# Designing a minibinder against a Francisella DUF1353 protein

The target is a DUF1353 domain-containing protein from Francisella.

Target sequence: MNQLVVSVNDSNRVVYLGFEYKNIVVPQGFEFNGNSIPRAFNWFLGKYEYLQASCVHDYLYNSRSNKLNISRKQADEIYKKILIELGCPKLKAHICYFFIRFFGSKYYKK

Starting binder sequence: MYKIKMETDDEAVRRFVERNLEALVRFALLSGGTLEIWDGANPYLARVDKEKKELIVSPAPPN

Folding the sequences together gives this model.
């Protein structure tokens, strides 16, 4: 997993060096705060606990990624895979995935 | 040229910082002197000391 470099402004993060996950590149300047993950879920998994996962998920939910043609389901699957790669227990990652599948549609800006 | 001061033993972060030193210094100066670097689930702070011309990398406090 590549390193993610951000600046911090309260609850917001800005990508300062383009971040690549496989064939997905989150560009320099992308601002994120984990809003693609419902706030009620923060008690179970902190929105910044696995920052690369939140970064990529916010990007794939954002209209700036429209050219990639990645569906909400594909974005949620990628989120789960990144969580597992970062060391999140598999059961916890599956629970996070299903939660986002059920409650995340209103944050998908495509 | 900036020197690197690593306050961590994380070899992956050290190699990343060495490869990207000029960019990290530039970005840290633009961000008011501090950046967060995430190596897996492990956050670090990178800050610039302009007087000593050092980029200092240390473990970030837990959130």
């Amino acid at each position: 997993m590549n390193q993610l470099v951000v600046s911090v402004n309260d609850s917001n993060r800005v990508v300062y060096l383009g971040f690549e996950y496989k064939n997905i590149v989150v560009p320099q300047g992308f601002e994120f705060n984990g809003n693609s993950i419902p706030r009620a879920f923060n008690w179970f998994l902190g929105k910044y606990e696995y920052l690369q996962a939140s970064c990529v998920h916010d990007y794939l939910y954002n209209s700036r990624s429209n050219k990639l043609n990645i569906s909400r389901k594909q974005a949620d699957e990628i989120y789960k895979k990144i969580l597992i790669e970062l060391g999140c227990p598999k059961l916890k990652a599956h629970i996070c995935y299903f939660f986002i599948r059920f409650f995340g549609s209103k944050y998908y800006k495509k | 040229m900036y020197k690197i001061k690593m306050e961590t033993d994380d070899e992956a972060v050290r190699r990343f910082v060495e490869r990207n030193l000029e960019a990290l210094v530039r970005f840290a100066l633009l961000s008011g002197g501090t950046l967060e670097i995430w190596d897996g689930a492990n956050p670090y702070l990178a800050r610039v000391d302009k007087e000593k011309k050092e980029l200092i990398v240390s473990p970030a406090p837990p959130n």

Every structure, gain and loss described here is a computational estimate, not a measurement.

## 1. S31A

Binder Ser31, in the first helix, rests against target Tyr16. What happens when S31A removes its hydroxyl?

Prediction: The variant outperforms the starting design in silico and becomes the incumbent, the design on which further changes are made. Ala31 still touches target Tyr16, and its nonpolar methyl group may suit the aromatic ring better.

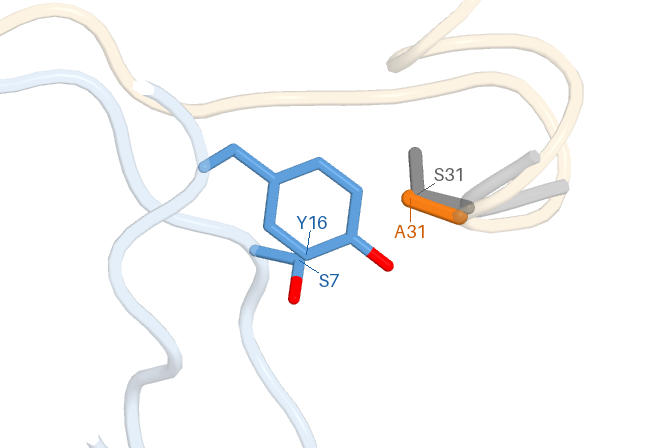
S31A beside target Ser7 and Tyr16, with the old side chain in gray, the new one in orange and target residues in blue. Throughout, dashed lines are the polar contacts of just the one model drawn; only those that persist from model to model count as bonds in the text.

## 2. W38L

In the binder's second strand, Trp38 forms a backbone hydrogen bond with target Leu4 and leans on target Leu51. How does the smaller, nonaromatic side chain of W38L fare?

Prediction: This is a predicted loss, so tryptophan stays. Leu38 keeps those interactions and adds packing against target Leu4 and Gln52, but binder Glu36 and Ala41 lose their packing against target Val6 and Tyr50, respectively. A broad ring may help seat the surrounding segment.

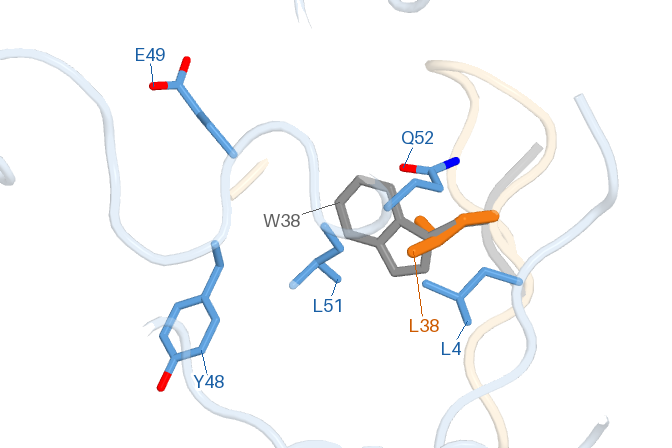
W38L with target Leu4, Leu51 and Gln52.

## 3. E36L

Binder Glu36, on the same strand, pairs its backbone with target Val6, touches target Val6, Val8 and Arg13, and forms a salt bridge with that arginine. What does E36L do in these partly greasy, partly charged surroundings?

Prediction: It underperforms the incumbent by a wide margin in silico and is dropped. The binder cannot be placed reliably, so the new contacts are unknown. Leucine cannot form the salt bridge, which may help align the strand.

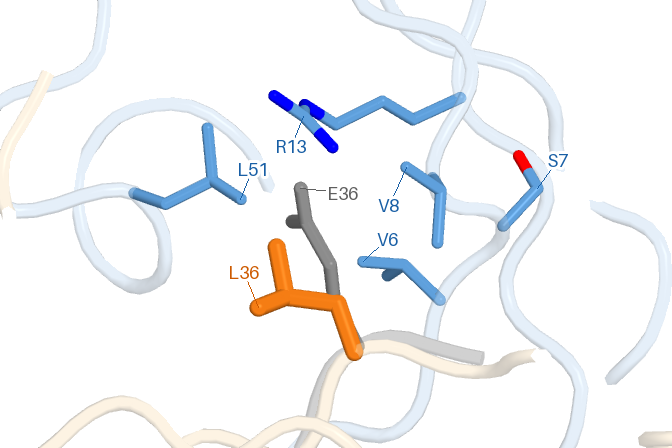
E36L with target Val6, Val8 and Arg13.

## 4. F27E

From the binder's first helix, Phe27 lies against Tyr16 and Leu17 in a target loop. What follows when F27E trades its ring for a negative charge?

Prediction: A large predicted loss follows, and the incumbent stands. Glu27 reaches target Tyr16 but no longer Leu17. A carboxylate probably pays heavily for shedding water beside these largely nonpolar side chains.

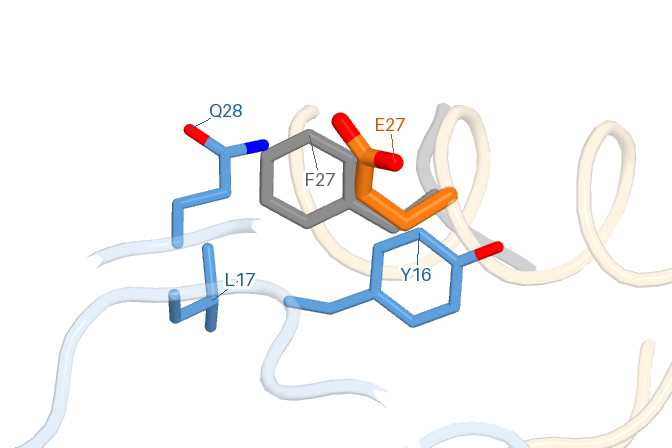
F27E with target Tyr16, Leu17 and Gln28.

## 5. F27G

F27G removes the side chain with which binder Phe27 meets target Tyr16 and Leu17. How does the design respond?

Prediction: The variant far outperforms the incumbent in silico and replaces it, carrying F27G/S31A forward. The backbones of binder Gly27 and Ala23 now hydrogen-bond to target Tyr16, while binder Phe16 parts from target Leu17 and binder Ala31 from target Tyr16. Glycine usually destabilizes a helix, but here it seems to clear room for the tyrosine to reach the main chain.

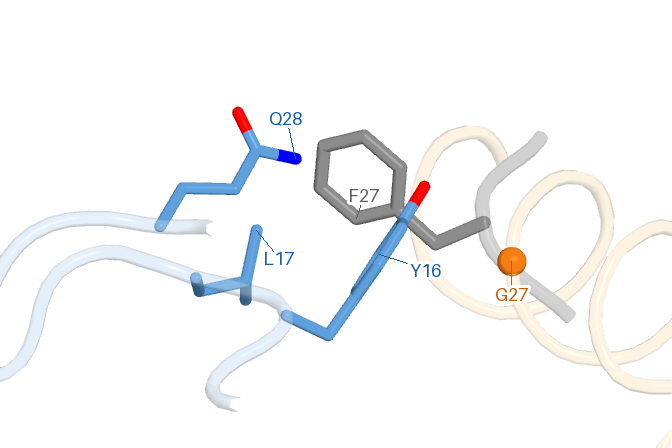
F27G with target Tyr16, Leu17 and Gln28.

## 6. G27H

Binder Gly27 meets target Tyr16 through a backbone hydrogen bond. What comes of G27H, which supplies a ring able both to stack and to hydrogen-bond?

Prediction: The predicted loss is large, and glycine stays. His27 presses against target Tyr16 and Leu17, and binder Ala31 touches the tyrosine again, but the backbone bonds from binder positions 23 and 27 vanish. The ring apparently fills the space the tyrosine had been using.

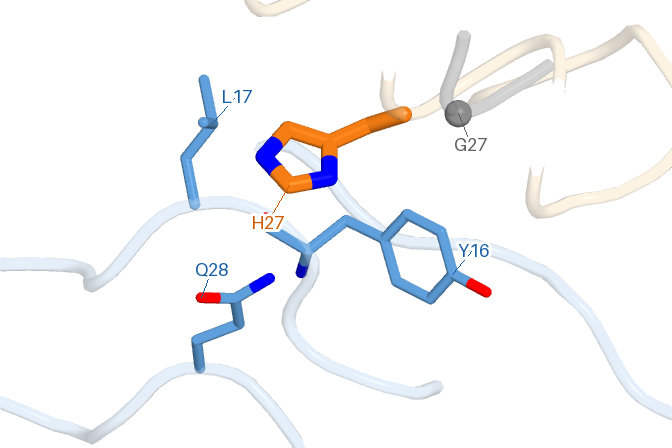
G27H with target Tyr16, Leu17 and Gln28.

## 7. L35V

Leu35, in the binder's second strand, spans target Val5, Ser7 and Tyr16. Valine is shorter and well suited to strands, so where does L35V lead?

Prediction: It underperforms sharply in silico and is set aside. Val35 touches only target Val5, and binder Ile37 loses its own contact with that residue. Reach seems to matter more here than strand preference.

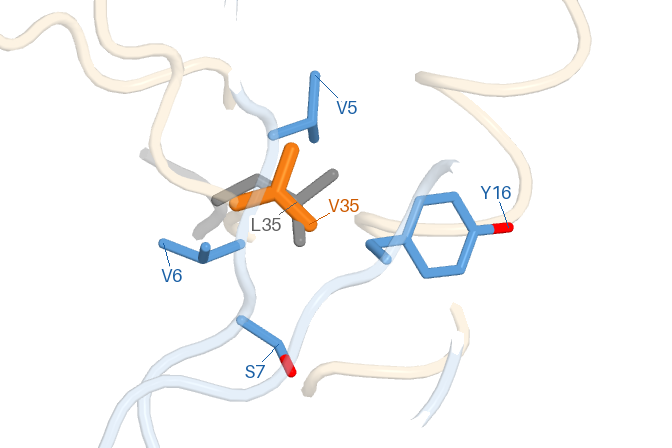
L35V with target Val5, Ser7 and Tyr16.

## 8. R26K/G27L

In the binder helix, Arg26 only grazes target Tyr16, while Gly27 hydrogen-bonds to it. What is the effect of R26K/G27L, which keeps the positive charge and adds a hydrophobic neighbor?

Prediction: The pair brings a large predicted loss, and neither change is kept. Lys26 finds no lasting partner on the target. Binder Leu27 and Ala31 touch target Tyr16, but the helix's backbone bonds to it disappear, and binder Leu35 leaves target Ser7. The resemblance to G27H points toward Leu27, though the changes are not tested separately.

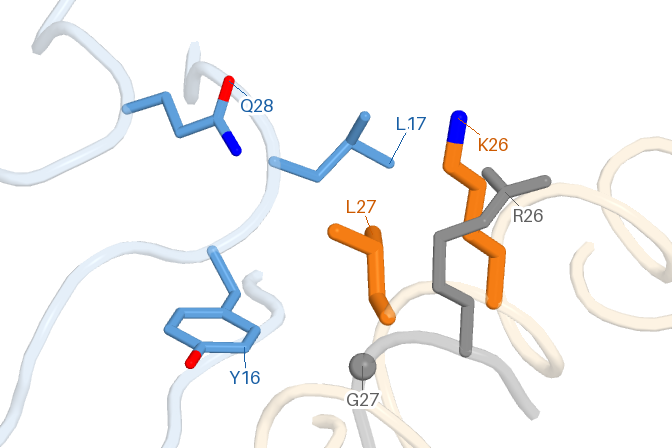
R26K/G27L with target Tyr16, Leu17 and Gln28.

## 9. G27V/E36I

Binder Gly27 bonds to target Tyr16, and binder Glu36 engages target Val6, Val8 and Arg13. What if G27V/E36I puts a branched hydrophobic residue at each position?

Prediction: The variant falls far below the incumbent in silico and is discarded. No dependable arrangement of the complex emerges, so contacts cannot explain the result. Crowding the tyrosine and removing the salt bridge could each contribute.

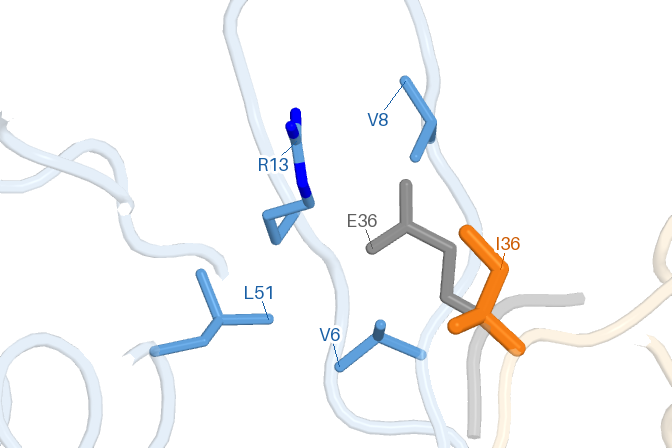
The E36I change with target Val6, Val8 and Arg13.

## 10. W38I

Binder Trp38 still pairs with the backbone of target Leu4 and contacts target Leu51. How does W38I, with its strand-favoring isoleucine, compare?

Prediction: It underperforms in silico, leaving the incumbent in place. Ile38 keeps the backbone bond and nestles against target Leu4, Leu51 and Gln52. However, binder Ile37 loses target Val5, and binder Asp39 loses its hydrogen bond to target Gln3. As with leucine, extra local packing appears to come at the neighbors' expense.

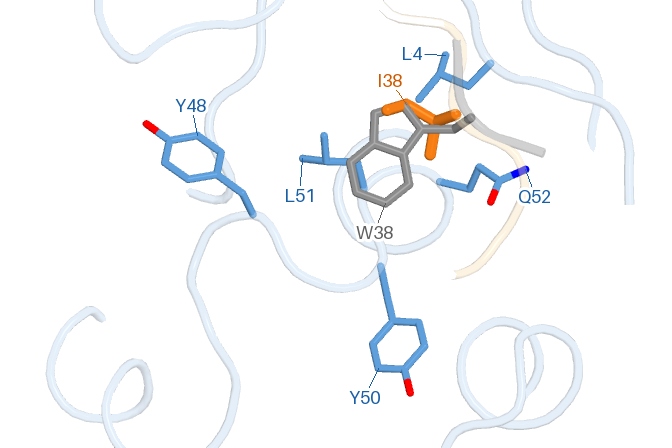
W38I with target Leu4, Leu51 and Gln52.

## 11. I4P/W38Y

Ile4, in the binder's first strand, has no persistent contact with the target, whereas binder Trp38 meets target Leu4 and Leu51. What does I4P/W38Y do by introducing a proline and a smaller aromatic ring?

Prediction: It yields a predicted gain, and both changes join the incumbent. Pro4 likewise makes no regular target contact. Tyr38 preserves the backbone bond to target Leu4 and the packing against Leu51, while binder Ile37 and Ala41 lose touch with target Gln3 and Tyr50, respectively. These contacts do not explain the gain, and neither change can be credited alone.

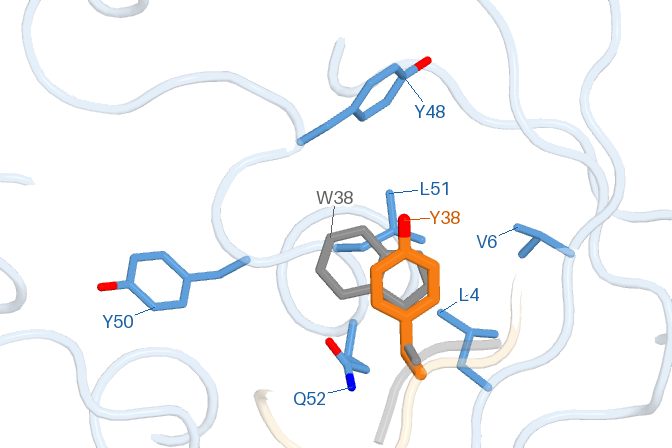
The W38Y change with target Leu4, Tyr50 and Leu51.

## 12. G27F/Y38W

Binder Gly27 hydrogen-bonds to target Tyr16, and binder Tyr38 engages target Leu4 and Leu51. What happens when G27F/Y38W restores the starting residues at both sites?

Prediction: The result is a large predicted loss, so Gly27 and Tyr38 remain. Trp38 makes the same contacts as Tyr38. Phe27 again covers target Tyr16 and Leu17, and earlier contacts of binder Ala31, Ile37 and Ala41 return. Yet the helix's backbone bonds to target Tyr16 are gone, and binder Ile37 leaves target Val5. Variant 5 suggests that phenylalanine is the main cause.

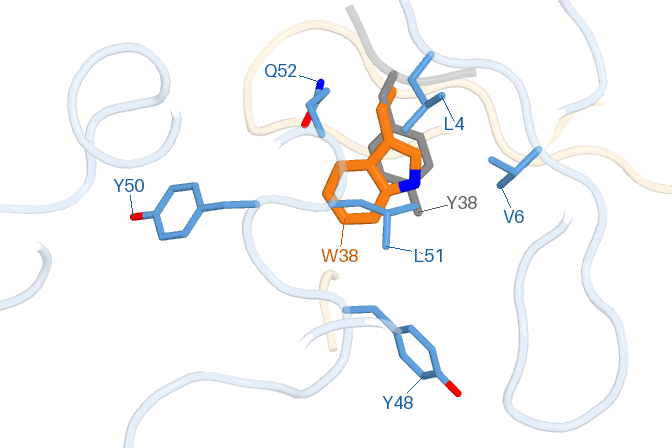
The Y38W change with target Leu4, Tyr50 and Leu51.

## 13. L24V

Binder Leu24 extends from the first helix to target Val5. What is the consequence of shortening it with L24V?

Prediction: The variant underperforms in silico and is not adopted. Val24 has no sustained contact with the target, although binder Ile37 regains target Gln3. Valine is probably too short to bridge the gap, and it is also less comfortable in a helix.

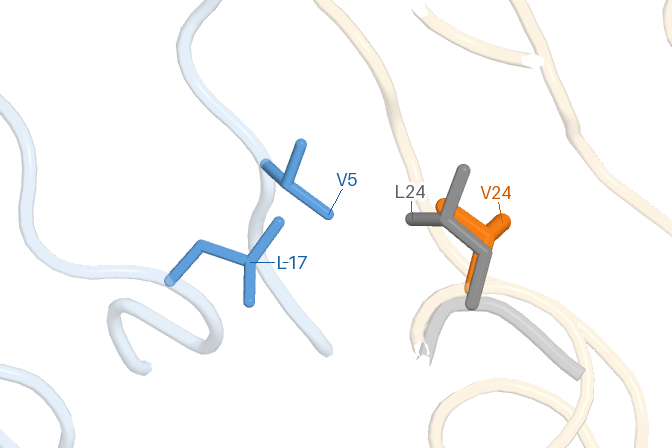
L24V with target Val5 and Leu17.

## 14. I37R

Binder Ile37 also rests on target Val5, approaching from the second strand. How does the long, positively charged side chain of I37R fare there?

Prediction: The predicted loss is large, and isoleucine is retained. The modelled placement is too uncertain to show new contacts. One plausible reason is that arginine pushes bulk and charge into the hydrophobic cluster around target Val5.

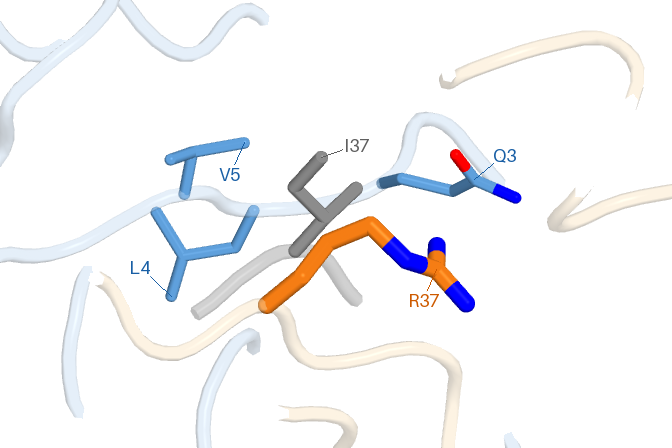
I37R with target Gln3, Leu4 and Val5.

## 15. G27K

Binder Gly27 offers target Tyr16 only its backbone. What changes when G27K adds a flexible chain tipped with a hydrogen-bond donor?

Prediction: In silico, the variant underperforms heavily, and the incumbent holds. Lys27 lies along target Tyr16 and Leu17 and hydrogen-bonds to the tyrosine's backbone and to target Gln28. Binder Ala31 and Ile37 gain contacts too. But the backbone bonds from binder positions 23 and 27 are lost again, suggesting that the new interactions cannot replace that close fit.

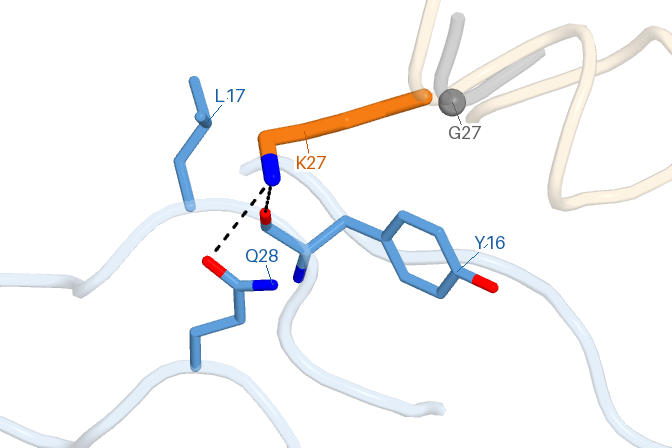
G27K with target Tyr16, Leu17 and Gln28.

## 16. L35K

Binder Leu35 touches hydrophobic Val5 on the target, along with the hydroxyl-bearing Ser7 and Tyr16. How does the long, charged side chain of L35K suit this mixture?

Prediction: It gives a predicted loss, and leucine stays. Lys35 keeps target Ser7 and Tyr16 and hydrogen-bonds to the serine, but gives up Val5. Binder Ile37 and Tyr38 pick up contacts, while binder Asp39 loses its hydrogen bond to target Gln3 and binder Asn63 leaves target Tyr48. Together with L35V, this suggests that the position needs both reach and hydrophobicity.

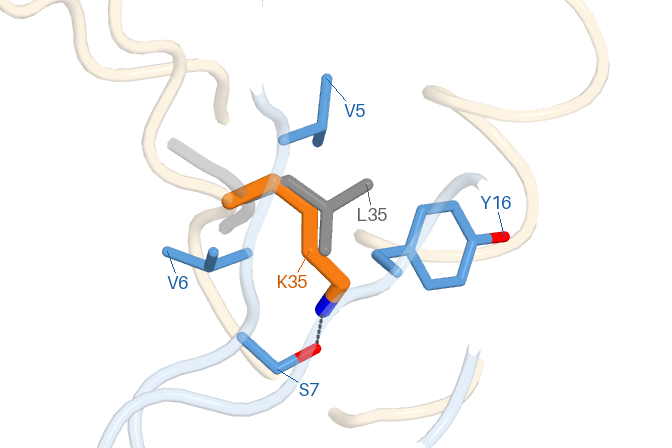
L35K with target Val5, Ser7 and Tyr16.

## What this target wants from a binder

The best design is variant 11, which carries I4P/F27G/S31A/W38Y. It far outperforms the starting design in silico, and its interface is predicted with confidence.

Final binder sequence: MYKPKMETDDEAVRRFVERNLEALVRGALLAGGTLEIYDGANPYLARVDKEKKELIVSPAPPN

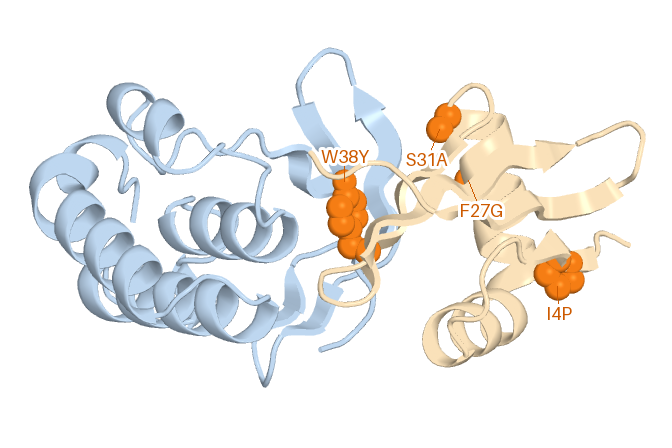
The whole final complex, with the target in pale blue, the binder in pale orange and the side chains that differ from the start as orange spheres.

The predictions favor a binder strand that pairs with the backbone of target Val6 and Leu4 through binder positions 36 and 38. Glutamate is preferred at 36, probably for its salt bridge with target Arg13. At 38 an aromatic ring is favored over leucine or isoleucine, though tyrosine's edge over tryptophan is not separated from I4P. Binder Asp39 and Gly40 add hydrogen bonds to target Gln3 and Gln52, but neither is varied.

Around target Val5, the predictions favor hydrophobic side chains long enough to reach it: leucine at binder positions 24 and 35, and isoleucine at 37. Opposite target Tyr16, they favor glycine at binder position 27, which appears to open the helix backbone to the tyrosine. Alanine at binder position 31 helps while Phe27 is present, and its value alongside glycine is untested.

They disfavor every side chain tried at binder position 27, a hydrophobic replacement at 36, shortening at 24 or 35, and positive charge at 35 or 37. On this surface, leaving room for a target side chain can bring a predicted gain that added contacts do not.